The target is the bacterial addiction module toxin RelE.

Target sequence (residues cited without a prefix): MPKVQWEKEALDDLQIIDHPIVKRILNKISWLSQHFNSITPDPLSGDMSGQFKLRVGDWRVVYIIEADAIVIKAVGHRREIYKL

Starting antibody Fv (heavy chain H: and light chain L:, each numbered sequentially): VH: QVQLVESGGGVVRPGRSLRLSCAASGFTFSKYSFNWVRQAPGKGLEWVAYIFSVYNMTYYRDSVKGRFTISRDDSKNTLYLQMNSLRTEDTAVYYCARENLIPLTETRVVLVMGVWGLGTTVTVSS VL: DIVMTQSPLSLSVTPGEPASISCRSSQSVVDSHGNNMLDWYLQKPGHSPQLLIYLASNRFSGVPDRFSGSGSGTEYTLKISRVEAEDVGVYYCMQAKQFPFTFGQGTKLEIK

The two are predicted to dock like this:
Amino acid sequence: MPKVQWEKEALDDLQIIDHPIVKRILNKISWLSQHFNSITPDPLSGDMSGQFKLRVGDWRVVYIIEADAIVIKAVGHRREIYKL
Amino acid sequence: QVQLVESGGGVVRPGRSLRLSCAASGFTFSKYSFNWVRQAPGKGLEWVAYIFSVYNMTYYRDSVKGRFTISRDDSKNTLYLQMNSLRTEDTAVYYCARENLIPLTETRVVLVMGVWGLGTTVTVSS
Amino acid sequence: DIVMTQSPLSLSVTPGEPASISCRSSQSVVDSHGNNMLDWYLQKPGHSPQLLIYLASNRFSGVPDRFSGSGSGTEYTLKISRVEAEDVGVYYCMQAKQFPFTFGQGTKLEIK
Repeated sequence: MPKVQWEKEALDDLQIIDHPIVKRILNKISWLSQHFNSITPDPLSGDMSGQFKLRVGDWRVVYIIEADAIVIKAVGHRREIYKL
Repeated sequence: QVQLVESGGGVVRPGRSLRLSCAASGFTFSKYSFNWVRQAPGKGLEWVAYIFSVYNMTYYRDSVKGRFTISRDDSKNTLYLQMNSLRTEDTAVYYCARENLIPLTETRVVLVMGVWGLGTTVTVSS
Repeated sequence: DIVMTQSPLSLSVTPGEPASISCRSSQSVVDSHGNNMLDWYLQKPGHSPQLLIYLASNRFSGVPDRFSGSGSGTEYTLKISRVEAEDVGVYYCMQAKQFPFTFGQGTKLEIK
């Protein structure tokens, strides 16, 4: 299963999210890593082409896929995350 | 005011263990992330480990991974570095550093190492 | 690992004159939000490091305005417009884009 890596600012995004929601986000990222070979990544388009999203309720995790890693690029609310 | 004080350094032989402490005061410890940074005698700065403010999310430089453990006890306002299987190349002054939250926008922040302790010296020699 | 290379490793400056220190990274330290994840530290003789500049160009609290930072991508510069005696020490750049965080080798600044 791929390693989970974080851009530092993506990790910092978690600092302003309520703790129960952070727990759900972290659990879902762990699930993504564990089941990566059996799922189809959900791509982003436009300026974010080449990146993927993971849904966690109203929250989104933006990531890329590298050779042996899932790299977390951003975490945020669905209404705000695509304003990078 | 805001203060970090390291302790637990000493002189030990290779293969032994030490636990460093970083006692914090003047802020709400549980809200912050921390780093350990070390400096070998006459050398530059070297990042060692990171611990996030929530959950046990930790990161290590490769040369200490599996030997060192960063941890925190929020009830004691104390950060720890458990150092096992010490090697001569681990000889250094060890600093703890707290991240400061800096708002970038209404929905984004950056955290930077804005508060540093005084350091504690670890010497590993035969 | 992102390798950070500083230049020069040592410089000697007459008080009141400018100083300039370069930092180059082996790969871009710009994150997905467009931030230049490059910080500068000063370690004065006998002291702990202190943060000077964060995100390439922002002065940290209490840092005099004679310090400035610039750069993007892989190349960054710290400038001191007029060096003072209290500026003596070792200057480090560090990338904070990704783990492991990595420092440059340091630049020792002396007064001459």

Every structure and every effect on binding described here was computed, not measured.

The first mutant, H:L111V, was predicted to bind worse than the starting design, which served as the template. In CDR-H3, the leucine had rested against target D12 and Q15 while its backbone hydrogen-bonded to K8 and D12. Valine lost the bond to K8, and H:Y50 lost touch with that lysine too. Branching so near the main chain may have disturbed the backbone's fit.

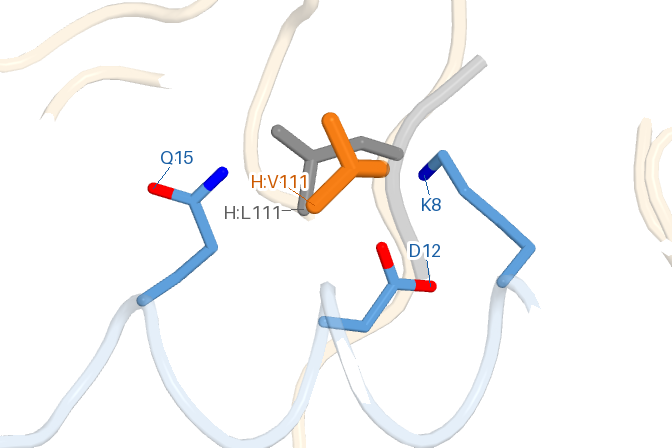
H:L111V is shown with the old side chain in gray, the new one in orange, and target K8, D12 and Q15 in blue. The close-ups each come from a single predicted structure, whose polar contacts are dashed; the text counts only contacts that most of the models share.

H:E99R was predicted to impair binding severely. This CDR-H3 glutamate had formed a salt bridge with K8, despite lying near the acidic D12. The mutant could not be placed reliably, so its contacts were unknown, but replacing the lysine's partner with another positive charge was a likely cause.

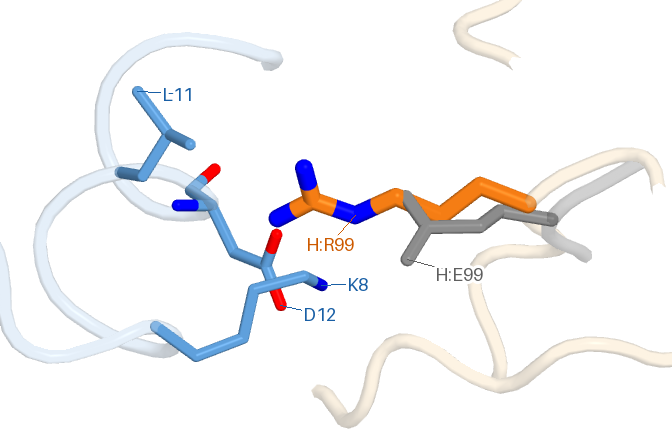
H:E99R is overlaid on the template's pose, beside target K8, L11 and D12.

The CDR-H2 pair H:Y55L and H:Y59R was computed to be unfavorable. Leucine kept the contacts of H:Y55 with K23 and L26, but gave up V22 and a hydrogen bond to the H19 backbone. Arginine touched W6 instead of L11. Nearby, H:F52 lost L11 and Q15, and H:S33 lost its hydrogen bond to Q15. Neither mutation could be blamed alone.

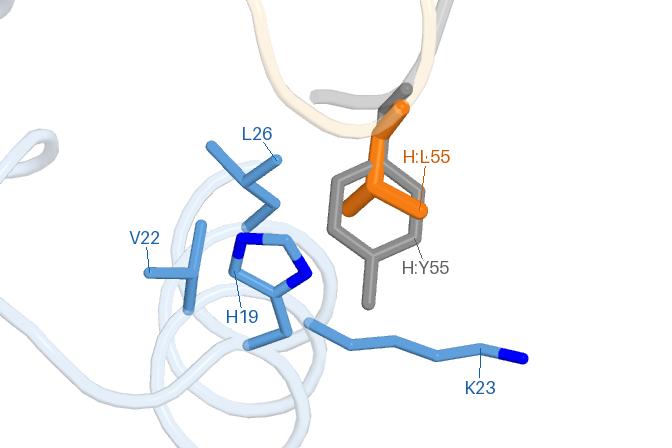
H:Y55L is shown with target H19, V22, K23 and L26.

L:F101R was predicted to weaken binding. The CDR-L3 phenylalanine had lain against K8, whose long hydrocarbon stem suits an aromatic neighbor. Arginine put a positive charge there, probably repelling the lysine.

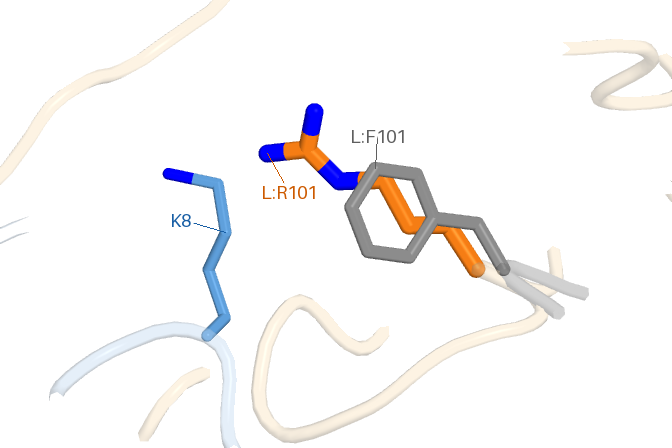
L:F101R is shown beside target K8.

A mutant combining H:S33D and L:F101Y was predicted to bind far worse. The CDR-H1 serine had hydrogen-bonded to Q15, and the phenylalanine had flanked K8. An added charge or hydroxyl may have fitted poorly, but no trustworthy model of the complex emerged to explain the loss.

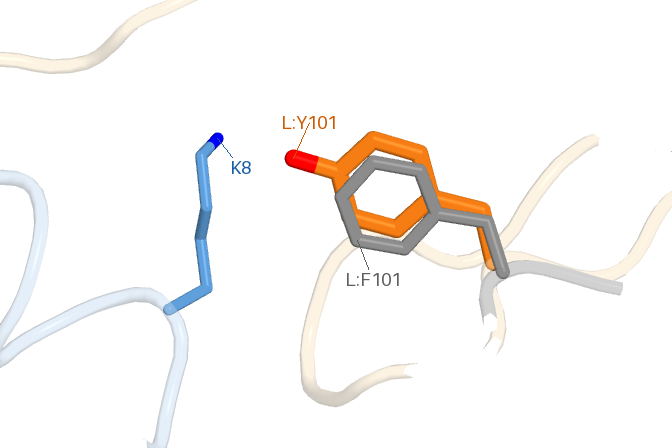
L:F101Y appears next to target K8.

Together, H:Y59H and H:R108S left predicted binding about the same. Histidine traded L11 for W6, while serine gave up the arginine's salt bridge with D13 and only grazed I16. Elsewhere, L:K97 paired with E7 but approached the positive K73. The D13 bridge thus seemed dispensable, or its loss was offset.

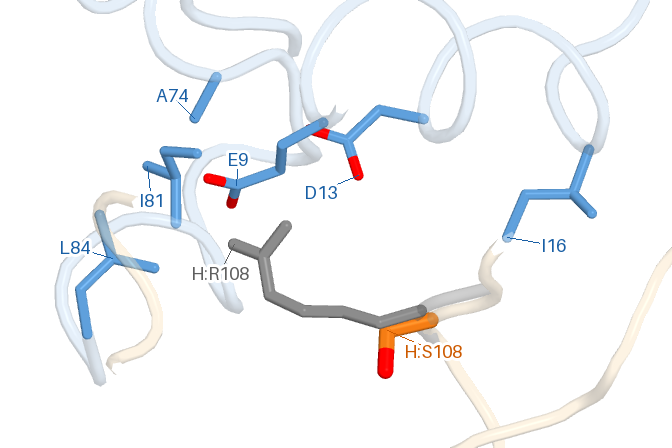
H:R108S is shown among target residues including E9, D13 and I16.

H:Y55S with H:L111H was computed to be strongly unfavorable. Serine lost the tyrosine's contacts with H19 and V22 and scarcely reached K23 and L26. Histidine kept the leucine's contacts and added hydrogen bonds to D12 and Q15. Lost packing at H:55 or the cost of burying a polar ring at H:111 could have outweighed those new bonds.

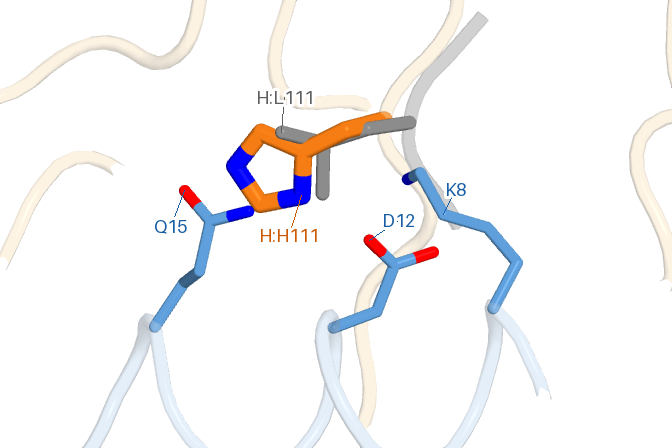
H:L111H is shown with target K8, D12 and Q15.

H:E99Q was predicted to impair binding. Glutamine, similar in size to glutamate but neutral, removed both the like charge near D12 and the salt bridge with K8. It only brushed the lysine, which also lost H:Y50. Taken with the arginine mutant, this suggested that attraction to K8 outweighed repulsion from D12.

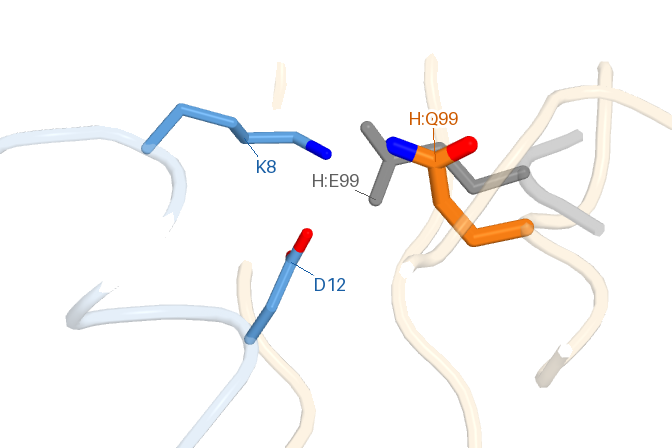
H:E99Q appears beside target K8 and D12.

The mutant L:F101D was predicted to bind worse. Aspartate replaced the ring's contact with a salt bridge to K8, but the lysine lost its bridge to H:E99 and its contact with H:Y50. Since both charges had fared poorly at L:101, the position appeared to prefer a nonpolar surface.

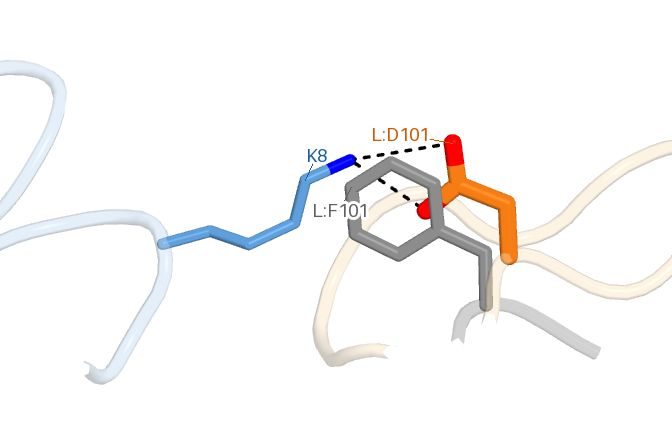
L:F101D is shown next to target K8.

H:S53K made little difference to predicted binding. Like the CDR-H2 serine, lysine hydrogen-bonded to Q15, and it also lay along that residue and bonded to its backbone. The cost of ordering a long, flexible side chain may have cancelled these gains, and the template stayed unchanged.

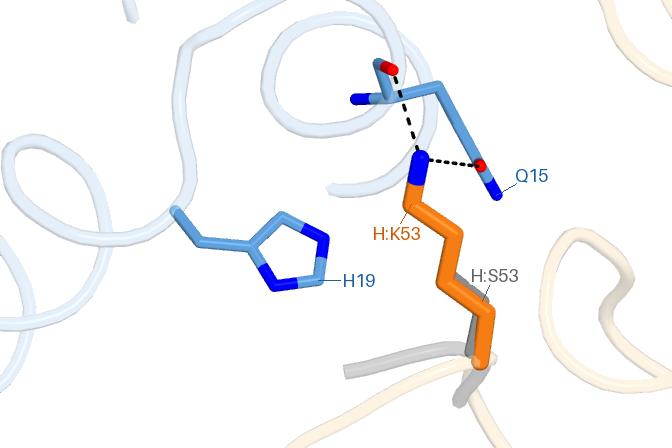
H:S53K is shown with target Q15 and H19.

Combining L:D31Y and L:K97E was computed to be unfavorable. Tyrosine replaced a like charge near E9 with close packing, which seemed helpful. Glutamate, however, brought a negative charge near E7, and the bond between the backbones of L:97 and K8 disappeared. That made L:K97E the likelier cause, although it was not tested alone.

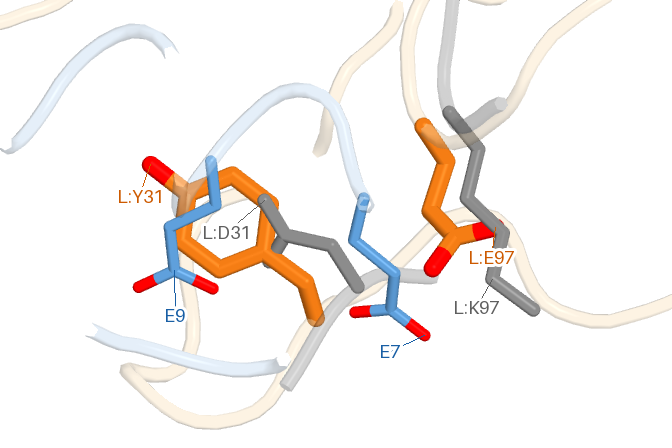
L:D31Y and L:K97E appear with target E7 and E9.

H:Y50T was predicted to impair binding. The CDR-H2 tyrosine had spanned K8 and L11, whereas threonine made no lasting contact. H:F52 shifted from L14 and Q15 to K8, and H:S33 lost its bond to Q15. The large ring may therefore have supported its neighbors as well as covering the target helix.

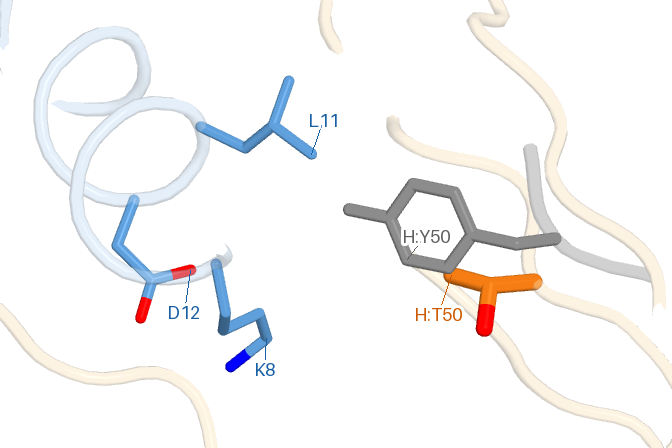
H:Y50T is shown with target K8, L11 and D12.

H:Y55Q was computed to be roughly neutral and was not kept. Glutamine lost V22 and the bond to the H19 backbone but still leaned on K23 and L26. An aromatic ring appeared unnecessary here, a warning against blaming the earlier double mutants simply on loss of this tyrosine.

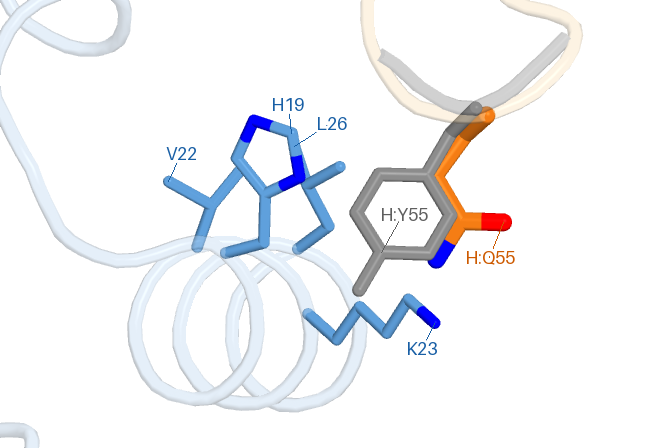
H:Y55Q appears beside target H19, V22, K23 and L26.

With H:Y50V, the Fv was predicted to bind worse. Like threonine, valine lost the hold on K8 and L11, and H:F52 again left L14 and Q15 for K8. A small polar residue and a small nonpolar one had behaved alike, pointing to a need for reach and bulk.

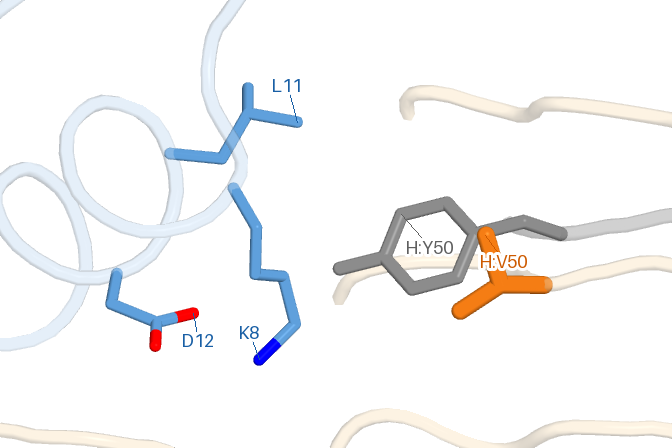
H:Y50V is shown with target K8, L11 and D12.

L:M37Y was predicted to improve binding, and this mutant became the template. The CDR-L1 methionine had hardly reached K8. Tyrosine lay against K8 and E9 and hydrogen-bonded to D12, so a rigid ring with a polar tip seemed to suit this charged helix face. H:Y59 also gained W6, and L:K97 bridged to E7 while nearing K73.

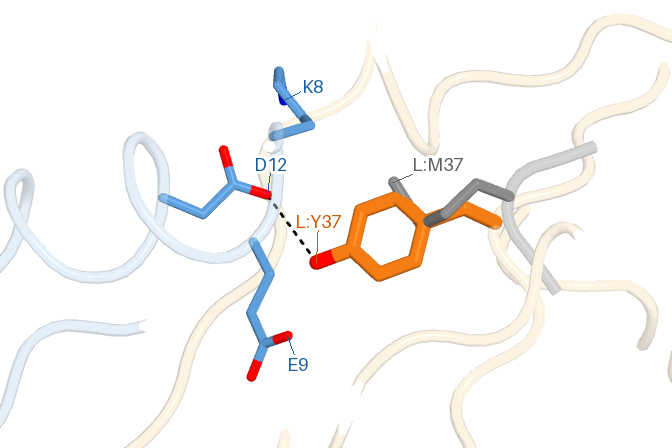
L:M37Y appears with target K8, E9 and D12.

On that template, H:E106P with H:L111G was computed to be favorable, and both were carried forward. Neither glutamate nor proline at H:106 made a persistent target contact. Glycine gave up the leucine's packing on D12 and Q15 but kept the backbone bonds to K8 and D12, while H:L101 came against Q15. This fitted the idea that H:111 contributed mainly through its backbone. Proline may also have stiffened the loop, so the credit could not be divided.

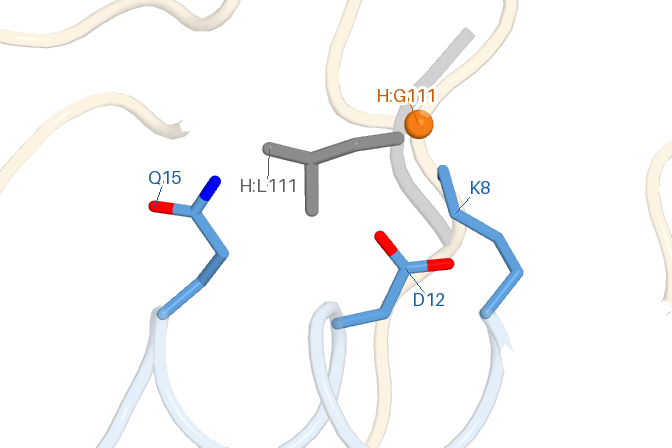
H:L111G is shown with target K8, D12 and Q15.

H:T107V left predicted binding essentially unchanged and was not retained. Threonine and the similarly shaped valine both only skimmed I16 and E80, so swapping a hydroxyl for a methyl probably had little to act on.

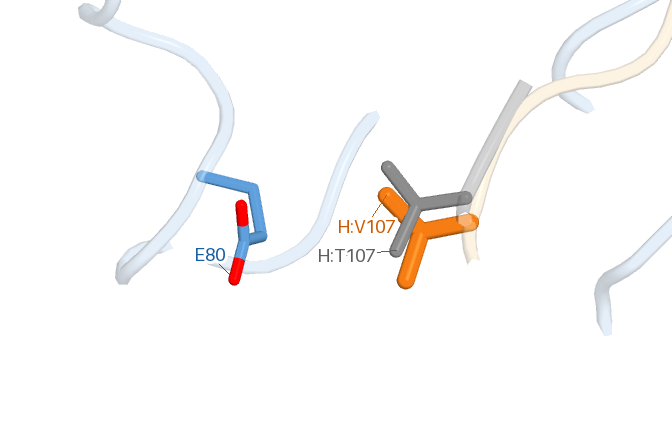
H:T107V appears beside target E80.

The mutant L:S32F was predicted to bind better and became the template. The CDR-L1 serine had touched L84 and hydrogen-bonded to E9 through both backbone and side chain. Phenylalanine kept the backbone bond and reached a largely hydrophobic patch formed by L44, M48, Q51, I81 and Y82 in the target's loops and V62 and A74 in its strands. Covering this surface probably more than repaid the lost side-chain bond. Alongside it, L:H33 moved from L84 to E9.

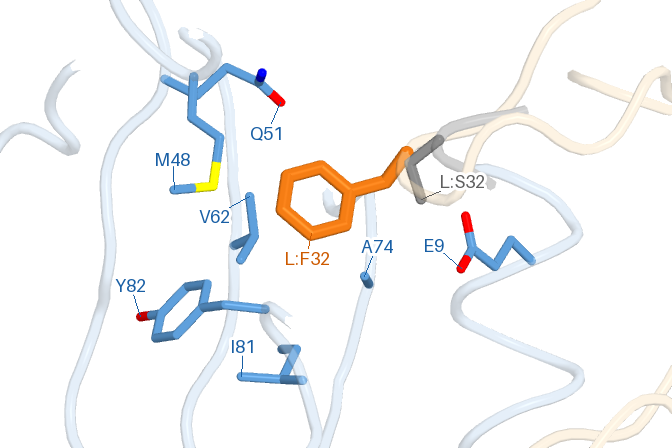
L:S32F is shown with target E9, M48, Q51, V62, A74, I81 and Y82.

The best design overall carried L:M37Y, H:E106P, H:L111G and L:S32F. It was predicted to bind far better than the starting Fv, and its interface was modelled with confidence.

Final sequence: VH: QVQLVESGGGVVRPGRSLRLSCAASGFTFSKYSFNWVRQAPGKGLEWVAYIFSVYNMTYYRDSVKGRFTISRDDSKNTLYLQMNSLRTEDTAVYYCARENLIPLTPTRVVGVMGVWGLGTTVTVSS VL: DIVMTQSPLSLSVTPGEPASISCRSSQSVVDFHGNNYLDWYLQKPGHSPQLLIYLASNRFSGVPDRFSGSGSGTEYTLKISRVEAEDVGVYYCMQAKQFPFTFGQGTKLEIK

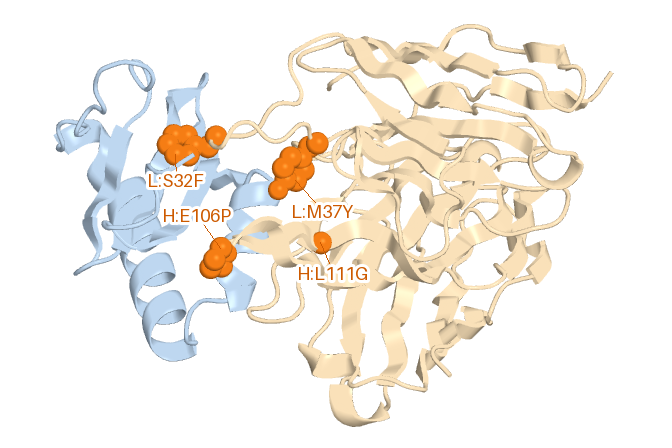
The whole final complex is shown with the target in pale blue, the binder in pale orange, and side chains that differ from the start as orange spheres.

Taken together, the predictions favored a binder built around the target helix from K8 to I16. K8 was best served by an acidic partner at H:E99, aromatic rings at H:Y50, L:Y37 and L:F101, and backbone hydrogen bonds from H:G111 and L:K97. Farther along, H:F52 and H:M57 covered the hydrophobic L11 and L14, while the small polar H:S33 and H:S53 bonded to Q15. Beyond the helix, the predictions favored a large nonpolar ring at L:32 for the patch around V62 and I81. H:53, H:55 and H:107 each tolerated a single substitution, as did H:59 and H:108 when changed together.

The predictions disfavored neutralizing or reversing the charge of H:E99, shrinking H:Y50, putting either charge at L:101, and placing valine at H:111. With less certainty, because they were tested only in pairs, they also argued against histidine at H:111 and acids at H:33 or L:97. An extra hydrogen bond or salt bridge did not by itself improve predicted binding, especially when it displaced the existing partners of K8.